User: The target is a GNAT family acetyltransferase from Veillonella montpellierensis, and the sequence may be one domain of it. The binder is an 85-residue minibinder.
Target sequence: MKIRNGTEADIQACLAIYNYEVQHGVATLDLTERTLSEWRVWFREHHQDNHIVLVAVDAVETVLGYATLSAYRVKEAFKSTVELSIYVHPEHRQQGVATALMEAVVGLAQADERTHLVVSVITSGNQASIALHHRFGFTFAGTIPEVGYKKGAMQSIDQYWLRV
Starting binder sequence: MTEEEAEERKRRLMKRMLRRVRRLMRRHGISDEDSRRLEKEAIALFDVLFEALPALGNPRRFYRVPRAVMRFARREIREIRRERQ

Computed backbone of the complex, before any changes:
Amino acid sequence: MKIRNGTEADIQACLAIYNYEVQHGVATLDLTERTLSEWRVWFREHHQDNHIVLVAVDAVETVLGYATLSAYRVKEAFKSTVELSIYVHPEHRQQGVATALMEAVVGLAQADERTHLVVSVITSGNQASIALHHRFGFTFAGTIPEVGYKKGAMQSIDQYWLRV
Amino acid sequence: MTEEEAEERKRRLMKRMLRRVRRLMRRHGISDEDSRRLEKEAIALFDVLFEALPALGNPRRFYRVPRAVMRFARREIREIRRERQ
């Protein structure tokens, strides 16, 4: 397994991973699958400033998962804060992919002087993700209860931050 | 800074970083198997950070990449030691 910069060739694979979660999980609270044209725009937004897409690939370049550092908010005052997201292909979970992606993306944030804070927002109850964030030194900032509705239930979100 | 100069500086930083990682592993008695794995992971992380950063001419960026890899190494050593308990 190798971590590298995402390229345009990876957009479709990253989208497939994300849309699987749209349809089958609660890791995203999007209710409708995203389109390839939307994901091309999304990808371009992640290769400027302190924003990026990283992919985890196997020996034959199959995308196993991806991680992003995104704009936290659009106002200029927030430019030193990035938001972290990690998505792993459902067939490749529990194989250290999320840990490797977290390591690389946190390392990038730590190495980039333009970045001061990493924020992560996790749907509540995801114990594996919670454990991973604690392992990497994120600080819990609170739960917003019942903020969304998906898969027949109210969903809460846990907020985390890491100073870098 | 030219691309050649940046690549040479990267190689020197990698070499110094790896000496520090190896010393840290020896200090904590990390097994040969875990040491080989951790070193391979440290090299891979160093490479991805240098490929991802847009500007190699910034002295602070060259400084910050080795620091990020050392934080990784220390965290992994703590995890290895915890699993032994």
What does the binding site look like?

Advisor: It mixes greasy and charged patches. One target helix offers Glu103, Ala104, Gly107, Leu108, Gln110 and Ala111, followed by a loop with Asp112, Glu113 and Arg114. Beside them lie strand residues Ile3, Asn5 and Ile52, the loop from His47 to His51, and Arg135 and Phe136 on another helix. The binder covers this with its helices 2 and 3 and the loop between them. Structures and outcomes here are all computed, never measured, so every statement about binding is a prediction.

User: Trial 1 is E76R. What does the old residue do?

Advisor: The binder's Glu76, on helix 3, forms a salt bridge with target Arg135 but sits close to target Glu103, a like charge. E76R is predicted to bind better, and it becomes the incumbent. Arg76 now has its own like charge nearby, Arg135, while the binder's Glu79 gains a salt bridge with that same residue. Relief from the repulsion at Glu103 may outweigh the lost salt bridge.

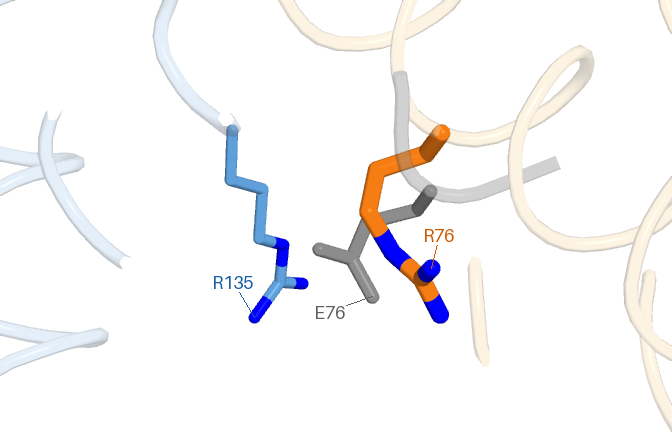
E76R in close-up, with the old side chain gray, the new one orange and target residue Arg135 blue. Each close-up shows one of several predicted models, with close polar atoms joined by dashes; some don't hold up in repeat predictions, and the text doesn't count them.

User: Trial 2 puts N58Q into that incumbent. What is at stake?

Advisor: Asn58, in the binder's loop, hydrogen-bonds to target Asp112 and Glu113. The swap ranks about level with the incumbent, which stays. Gln58 keeps the bond to Asp112 and rests against Glu113 instead of bonding to it. Both side chains are polar amides, which probably explains the small effect.

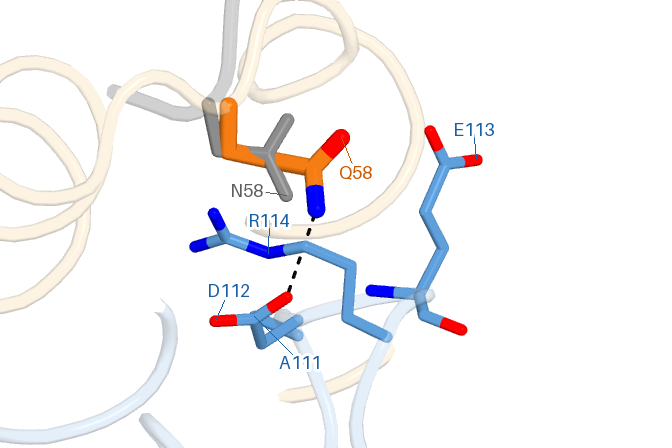
N58Q beside target residues Ala111, Asp112, Glu113 and Arg114.

User: Trial 3 is L56M. Where does Leu56 sit?

Advisor: It is on binder helix 2, nestled against target Asn50, His51, Ile52 and Leu108, and its backbone hydrogen-bonds to target Arg114. L56M is computed to be favorable and joins E76R in the incumbent. Met56 keeps every one of those contacts, so the contact pattern doesn't explain the gain. Methionine's more flexible side chain may simply fit this mixed surface better.

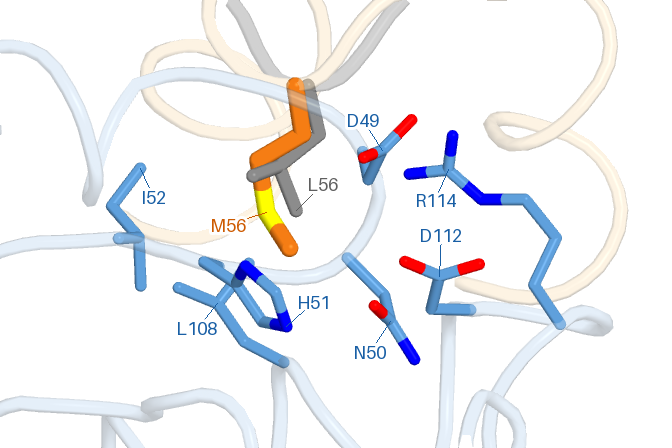
L56M among target residues Asp49, Asn50, His51, Ile52, Leu108, Asp112 and Arg114.

User: Trial 4 is A52T. Does the binder's Ala52 do much?

Advisor: It is a small helix 2 residue resting on target Leu108. With A52T, predicted binding is essentially unchanged, so the incumbent stays. Thr52 also reaches target Asn5 and Ile52, yet the extra contacts bring no predicted gain. Perhaps the cost of burying a hydroxyl group cancels them.

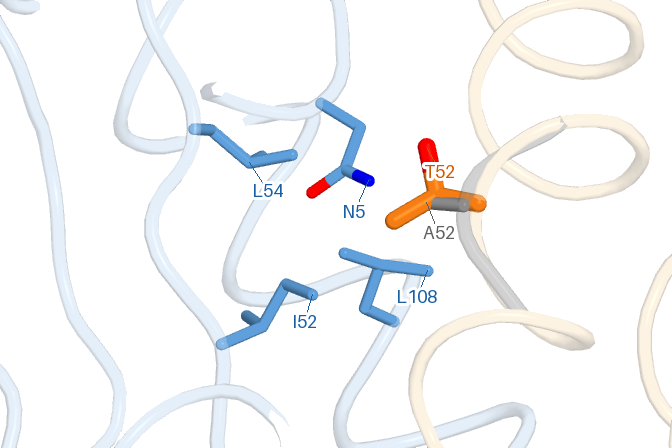
A52T near target residues Asn5, Ile52, Leu54 and Leu108.

User: Trial 5 reverses a charge: R75E. What does Arg75 hold?

Advisor: On binder helix 3, Arg75 makes a salt bridge with target Glu103 and lies against Phe136, but it is also near Arg135, a like charge. The model sees no real difference after the mutation, and the incumbent remains. Glu75 has no steady target contact, while the binder's Arg60 gains a salt bridge with target Glu113. Losing an attraction and a repulsion together may roughly balance out.

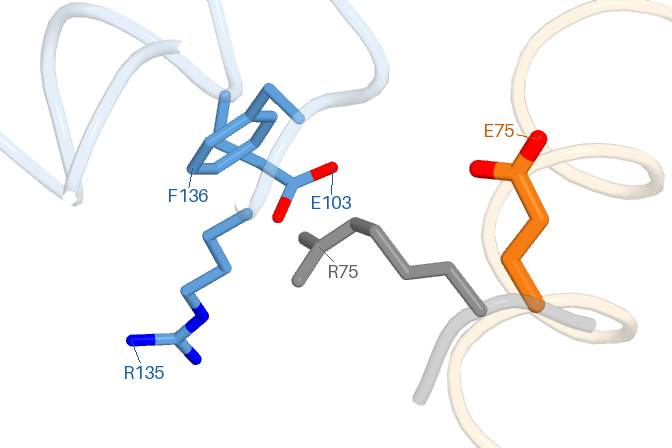
R75E beside target residues Glu103, Arg135 and Phe136.

User: Trial 6 returns to position 52 with A52F. What happens to that small contact on Leu108?

Advisor: Ala52 again starts out touching only target Leu108. A52F is predicted to bind far worse, so the incumbent stays. The model can't settle on how this variant docks, which leaves no new contacts to read. The likely problem is size: a bulky aromatic ring where a small side chain sits close to the target.

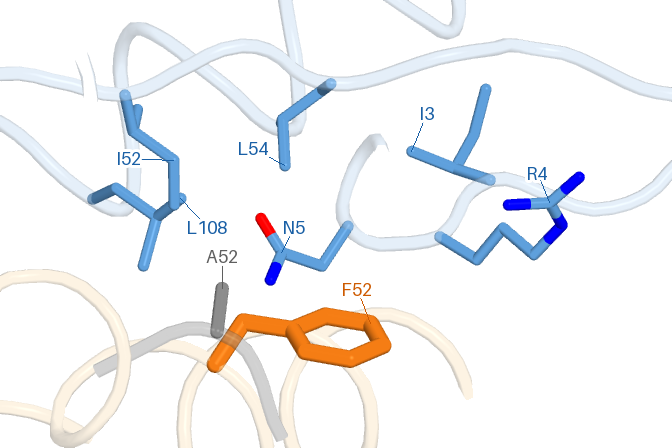
A52F near target residues Ile3, Arg4, Asn5, Ile52, Leu54 and Leu108.

User: Trial 7 is R71I. What does Arg71 contribute?

Advisor: It lies against target Gln110 from binder helix 3, without a salt bridge. R71I is predicted to boost binding and is carried forward with E76R and L56M. Ile71 still touches Gln110, and the side chain of the binder's Arg67 now hydrogen-bonds to that residue's backbone. One inference is that a charge with no partner here is worth less than a greasy side chain.

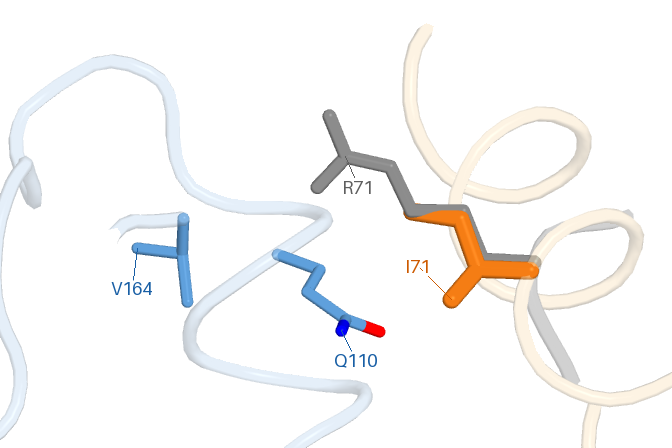
R71I beside target residues Gln110 and Val164.

User: Trial 8 combines L49Q, A52T, I71L and R75Y. What do the four old residues touch?

Advisor: In the binder, Leu49 sits on target Gly107 and Leu108, Ala52 on Leu108, and Ile71 on Gln110. Arg75 pairs with Glu103 and lies against Phe136, near Arg135. The set is much less likely to bind, by the model, and is dropped. Gln49 keeps its two neighbors and hydrogen-bonds to the backbone of Gly107, and Thr52 reaches Asn5 and Ile52. Leu71, however, has no steady contact, and Tyr75 keeps only Phe136. A52T alone is roughly neutral in trial 4, so suspicion falls on the other three or on the combination. A polar Gln49 in a greasy spot is one candidate.

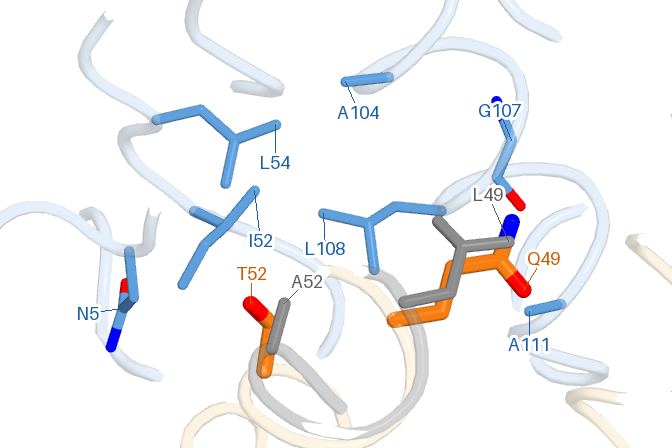
L49Q and A52T among target residues Asn5, Ile52, Leu54, Ala104, Gly107, Leu108 and Ala111.

User: Trial 9 is A55L. Is Ala55 in contact at all?

Advisor: Only just: from binder helix 2 it grazes target Asn5, His47 and Ile52. The mutation ranks about the same, leaving the incumbent in place. Leu55 rests more firmly on Asn5, but the backbone hydrogen bond from the binder's Glu51 to Asn5 disappears. The larger greasy side chain may gain about as much as that loss costs.

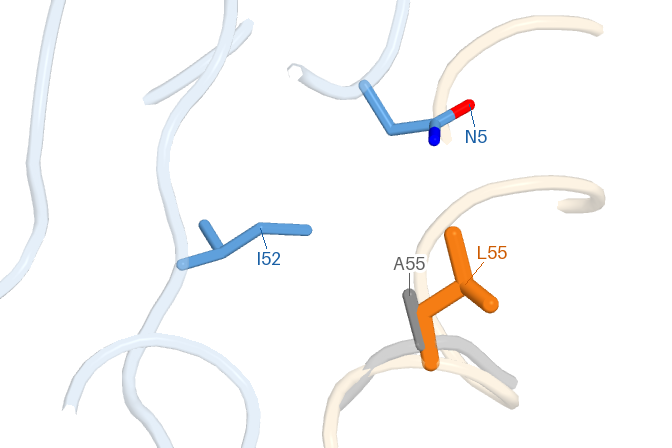
A55L beside target residues Asn5 and Ile52.

User: Trial 10 joins L49V, E51D, A55N and V65Q. What is there beforehand?

Advisor: Leu49 covers target Gly107 and Leu108, Glu51 gives its backbone bond to Asn5, Ala55 grazes Asn5, His47 and Ile52, and Val65 just brushes Ala111. Together the mutations are predicted to diminish binding, so the incumbent holds. Val49 keeps both neighbors and Asn55 settles on Asn5, but Asp51 and Gln65 have no steady target contact. The lost contacts fit a weaker interface, though no single mutation can be blamed.

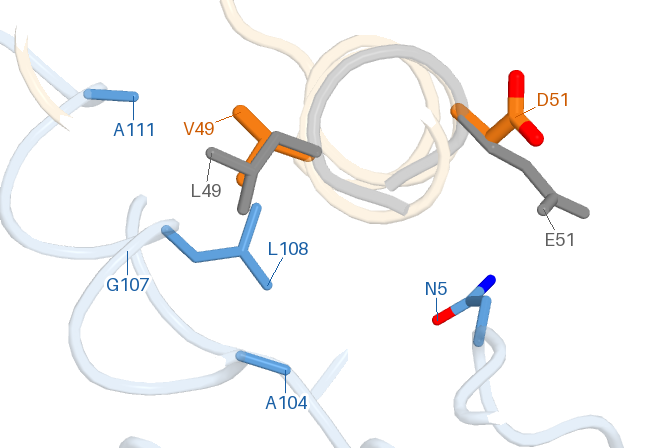
L49V and E51D near target residues Asn5, Ala104, Gly107, Leu108 and Ala111.

User: Trial 11 is F72I. What is Phe72 resting on?

Advisor: Target Glu103, from binder helix 3. F72I ranks worse, and the incumbent stays. Ile72 still touches Glu103, while the backbone bond from Glu51 to Asn5 is lost. Isoleucine is smaller and lacks the aromatic ring, so it probably covers less of the surface.

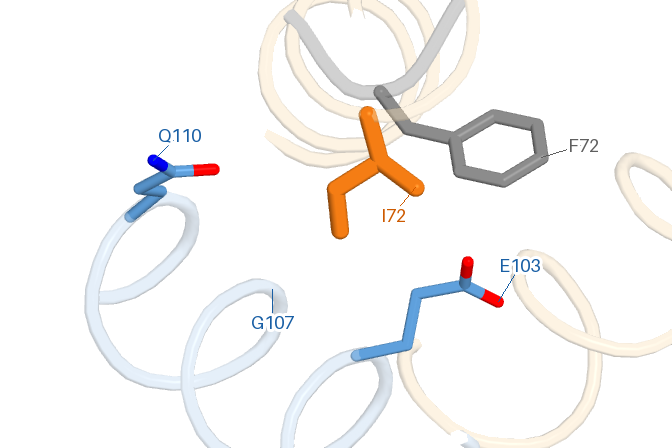
F72I beside target residues Glu103, Gly107 and Gln110.

User: Trial 12 combines A6I, A44G, L49I and A55L. Which of these positions meet the target?

Advisor: Two of them do. Leu49 sits on Gly107 and Leu108, and Ala55 grazes Asn5, His47 and Ile52; Ala6 and Ala44 have no steady target contact. The set is predicted to bind better, and all four mutations join the incumbent. Ile49 keeps both of Leu49's neighbors, Leu55 rests on Asn5, and Glu51's backbone bond to Asn5 is lost. A55L alone is neutral in trial 9, so the gain seems to need the other mutations, but which ones matter is unresolved. The contacts don't settle it.

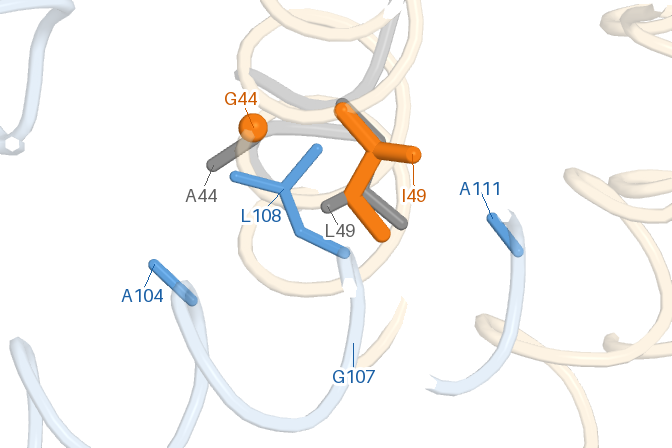
L49I and A44G near target residues Ala104, Gly107, Leu108 and Ala111.

User: Trial 13 is R81K. Does Arg81 reach the target?

Advisor: No, it has no steady target contact from its place on binder helix 3. The mutation leaves the prediction about where it was, and the incumbent is kept. Lys81 touches nothing on the target either. A like-for-like positive charge away from the interface would be expected to change little.

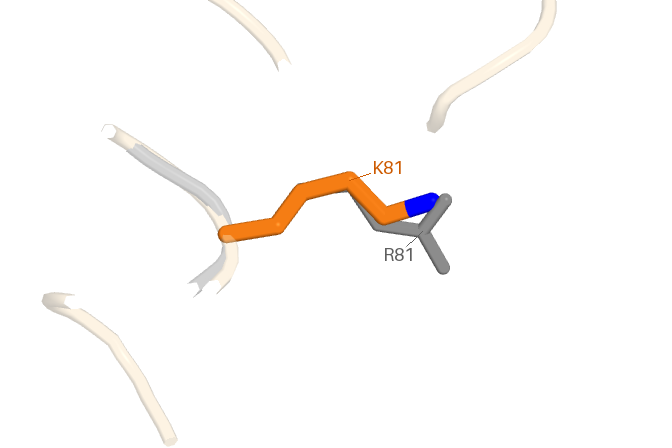
R81K, with no target residue close enough to be drawn.

User: Trial 14 is V48A. What does Val48 do?

Advisor: It presses against target Ile3 from binder helix 2. V48A is computed to be strongly unfavorable, and the incumbent stays. Ala48 hardly meets Ile3, and the backbone hydrogen bond from the binder's Gly57 to target Arg114 is gone, although Glu79 now also lies against Arg135. The smaller side chain probably leaves Ile3 poorly covered.

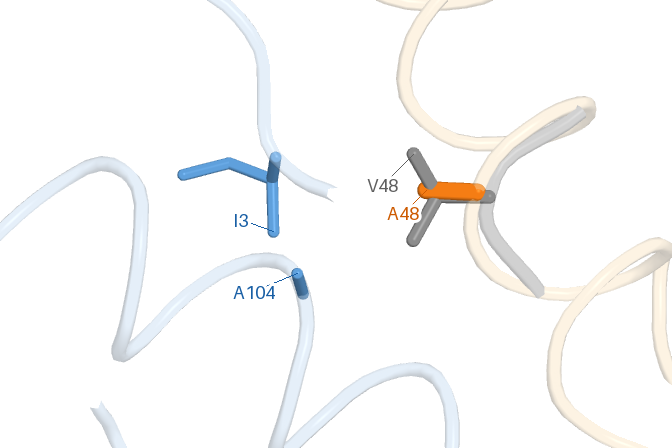
V48A beside target residues Ile3 and Ala104.

User: Trial 15 is I49R. What does the current Ile49 touch?

Advisor: Target Gly107 and Leu108, as Leu49 did before it. I49R is predicted to bind far worse and is not kept. The model finds no reliable docked arrangement, so there are no new contacts to describe. A long, charged side chain probably suits this greasy spot badly.

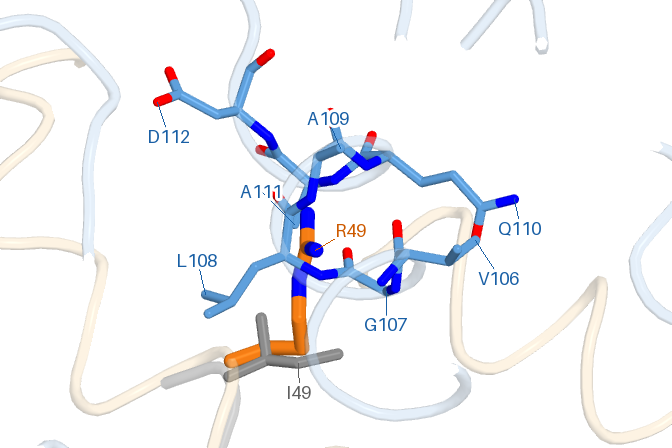
I49R, laid onto the earlier design's pose, near target residues Val106, Gly107, Leu108, Ala109, Gln110, Ala111 and Asp112.

User: Which design stands as the overall best?

Advisor: The incumbent from trial 12, carrying E76R, L56M, R71I, A6I, A44G, L49I and A55L. It is predicted to bind far better than the start.
Final binder sequence: MTEEEIEERKRRLMKRMLRRVRRLMRRHGISDEDSRRLEKEAIGLFDVIFEALPLMGNPRRFYRVPRAVMIFARRRIREIRRERQ

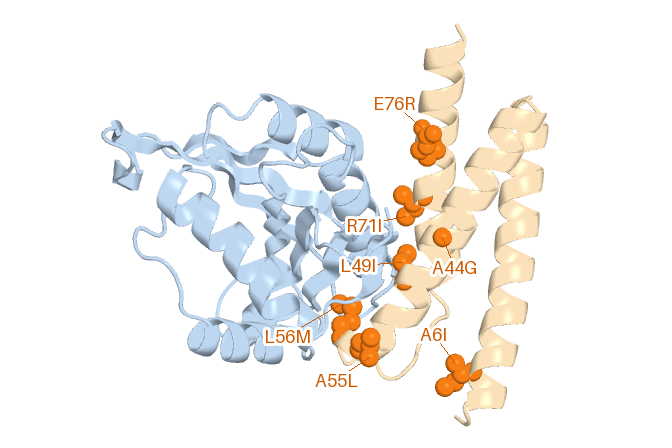
The whole final complex, with the target pale blue, the binder pale orange and the side chains that differ from the start shown as orange spheres.

User: So what does this target want from a binder?

Advisor: The predictions favor a greasy core on helix 2. Position 48 needs valine's bulk against Ile3 rather than alanine. Position 49, over Gly107 and Leu108, suits leucine or isoleucine; arginine is to be avoided, and glutamine is suspect, though tested only within a set. Position 52 should stay small, since alanine and threonine rank alike and phenylalanine fails. Methionine is favored over leucine at 56, and position 55 tolerates alanine or leucine.

On helix 3, phenylalanine at 72 is favored over isoleucine, and isoleucine at 71 over arginine; leucine there appears only in a failing set. Near Glu103 and Arg135, charge needs weighing residue by residue: arginine beats glutamate at 76, yet either serves at 75. In the loop, a polar amide at 58 suits Asp112 and Glu113, and Arg61 forms a salt bridge with Glu113 in the final model, though no trial tests it.

Above all, avoid oversized or charged side chains in the tight, greasy center, and don't judge a mutation by its contact count alone.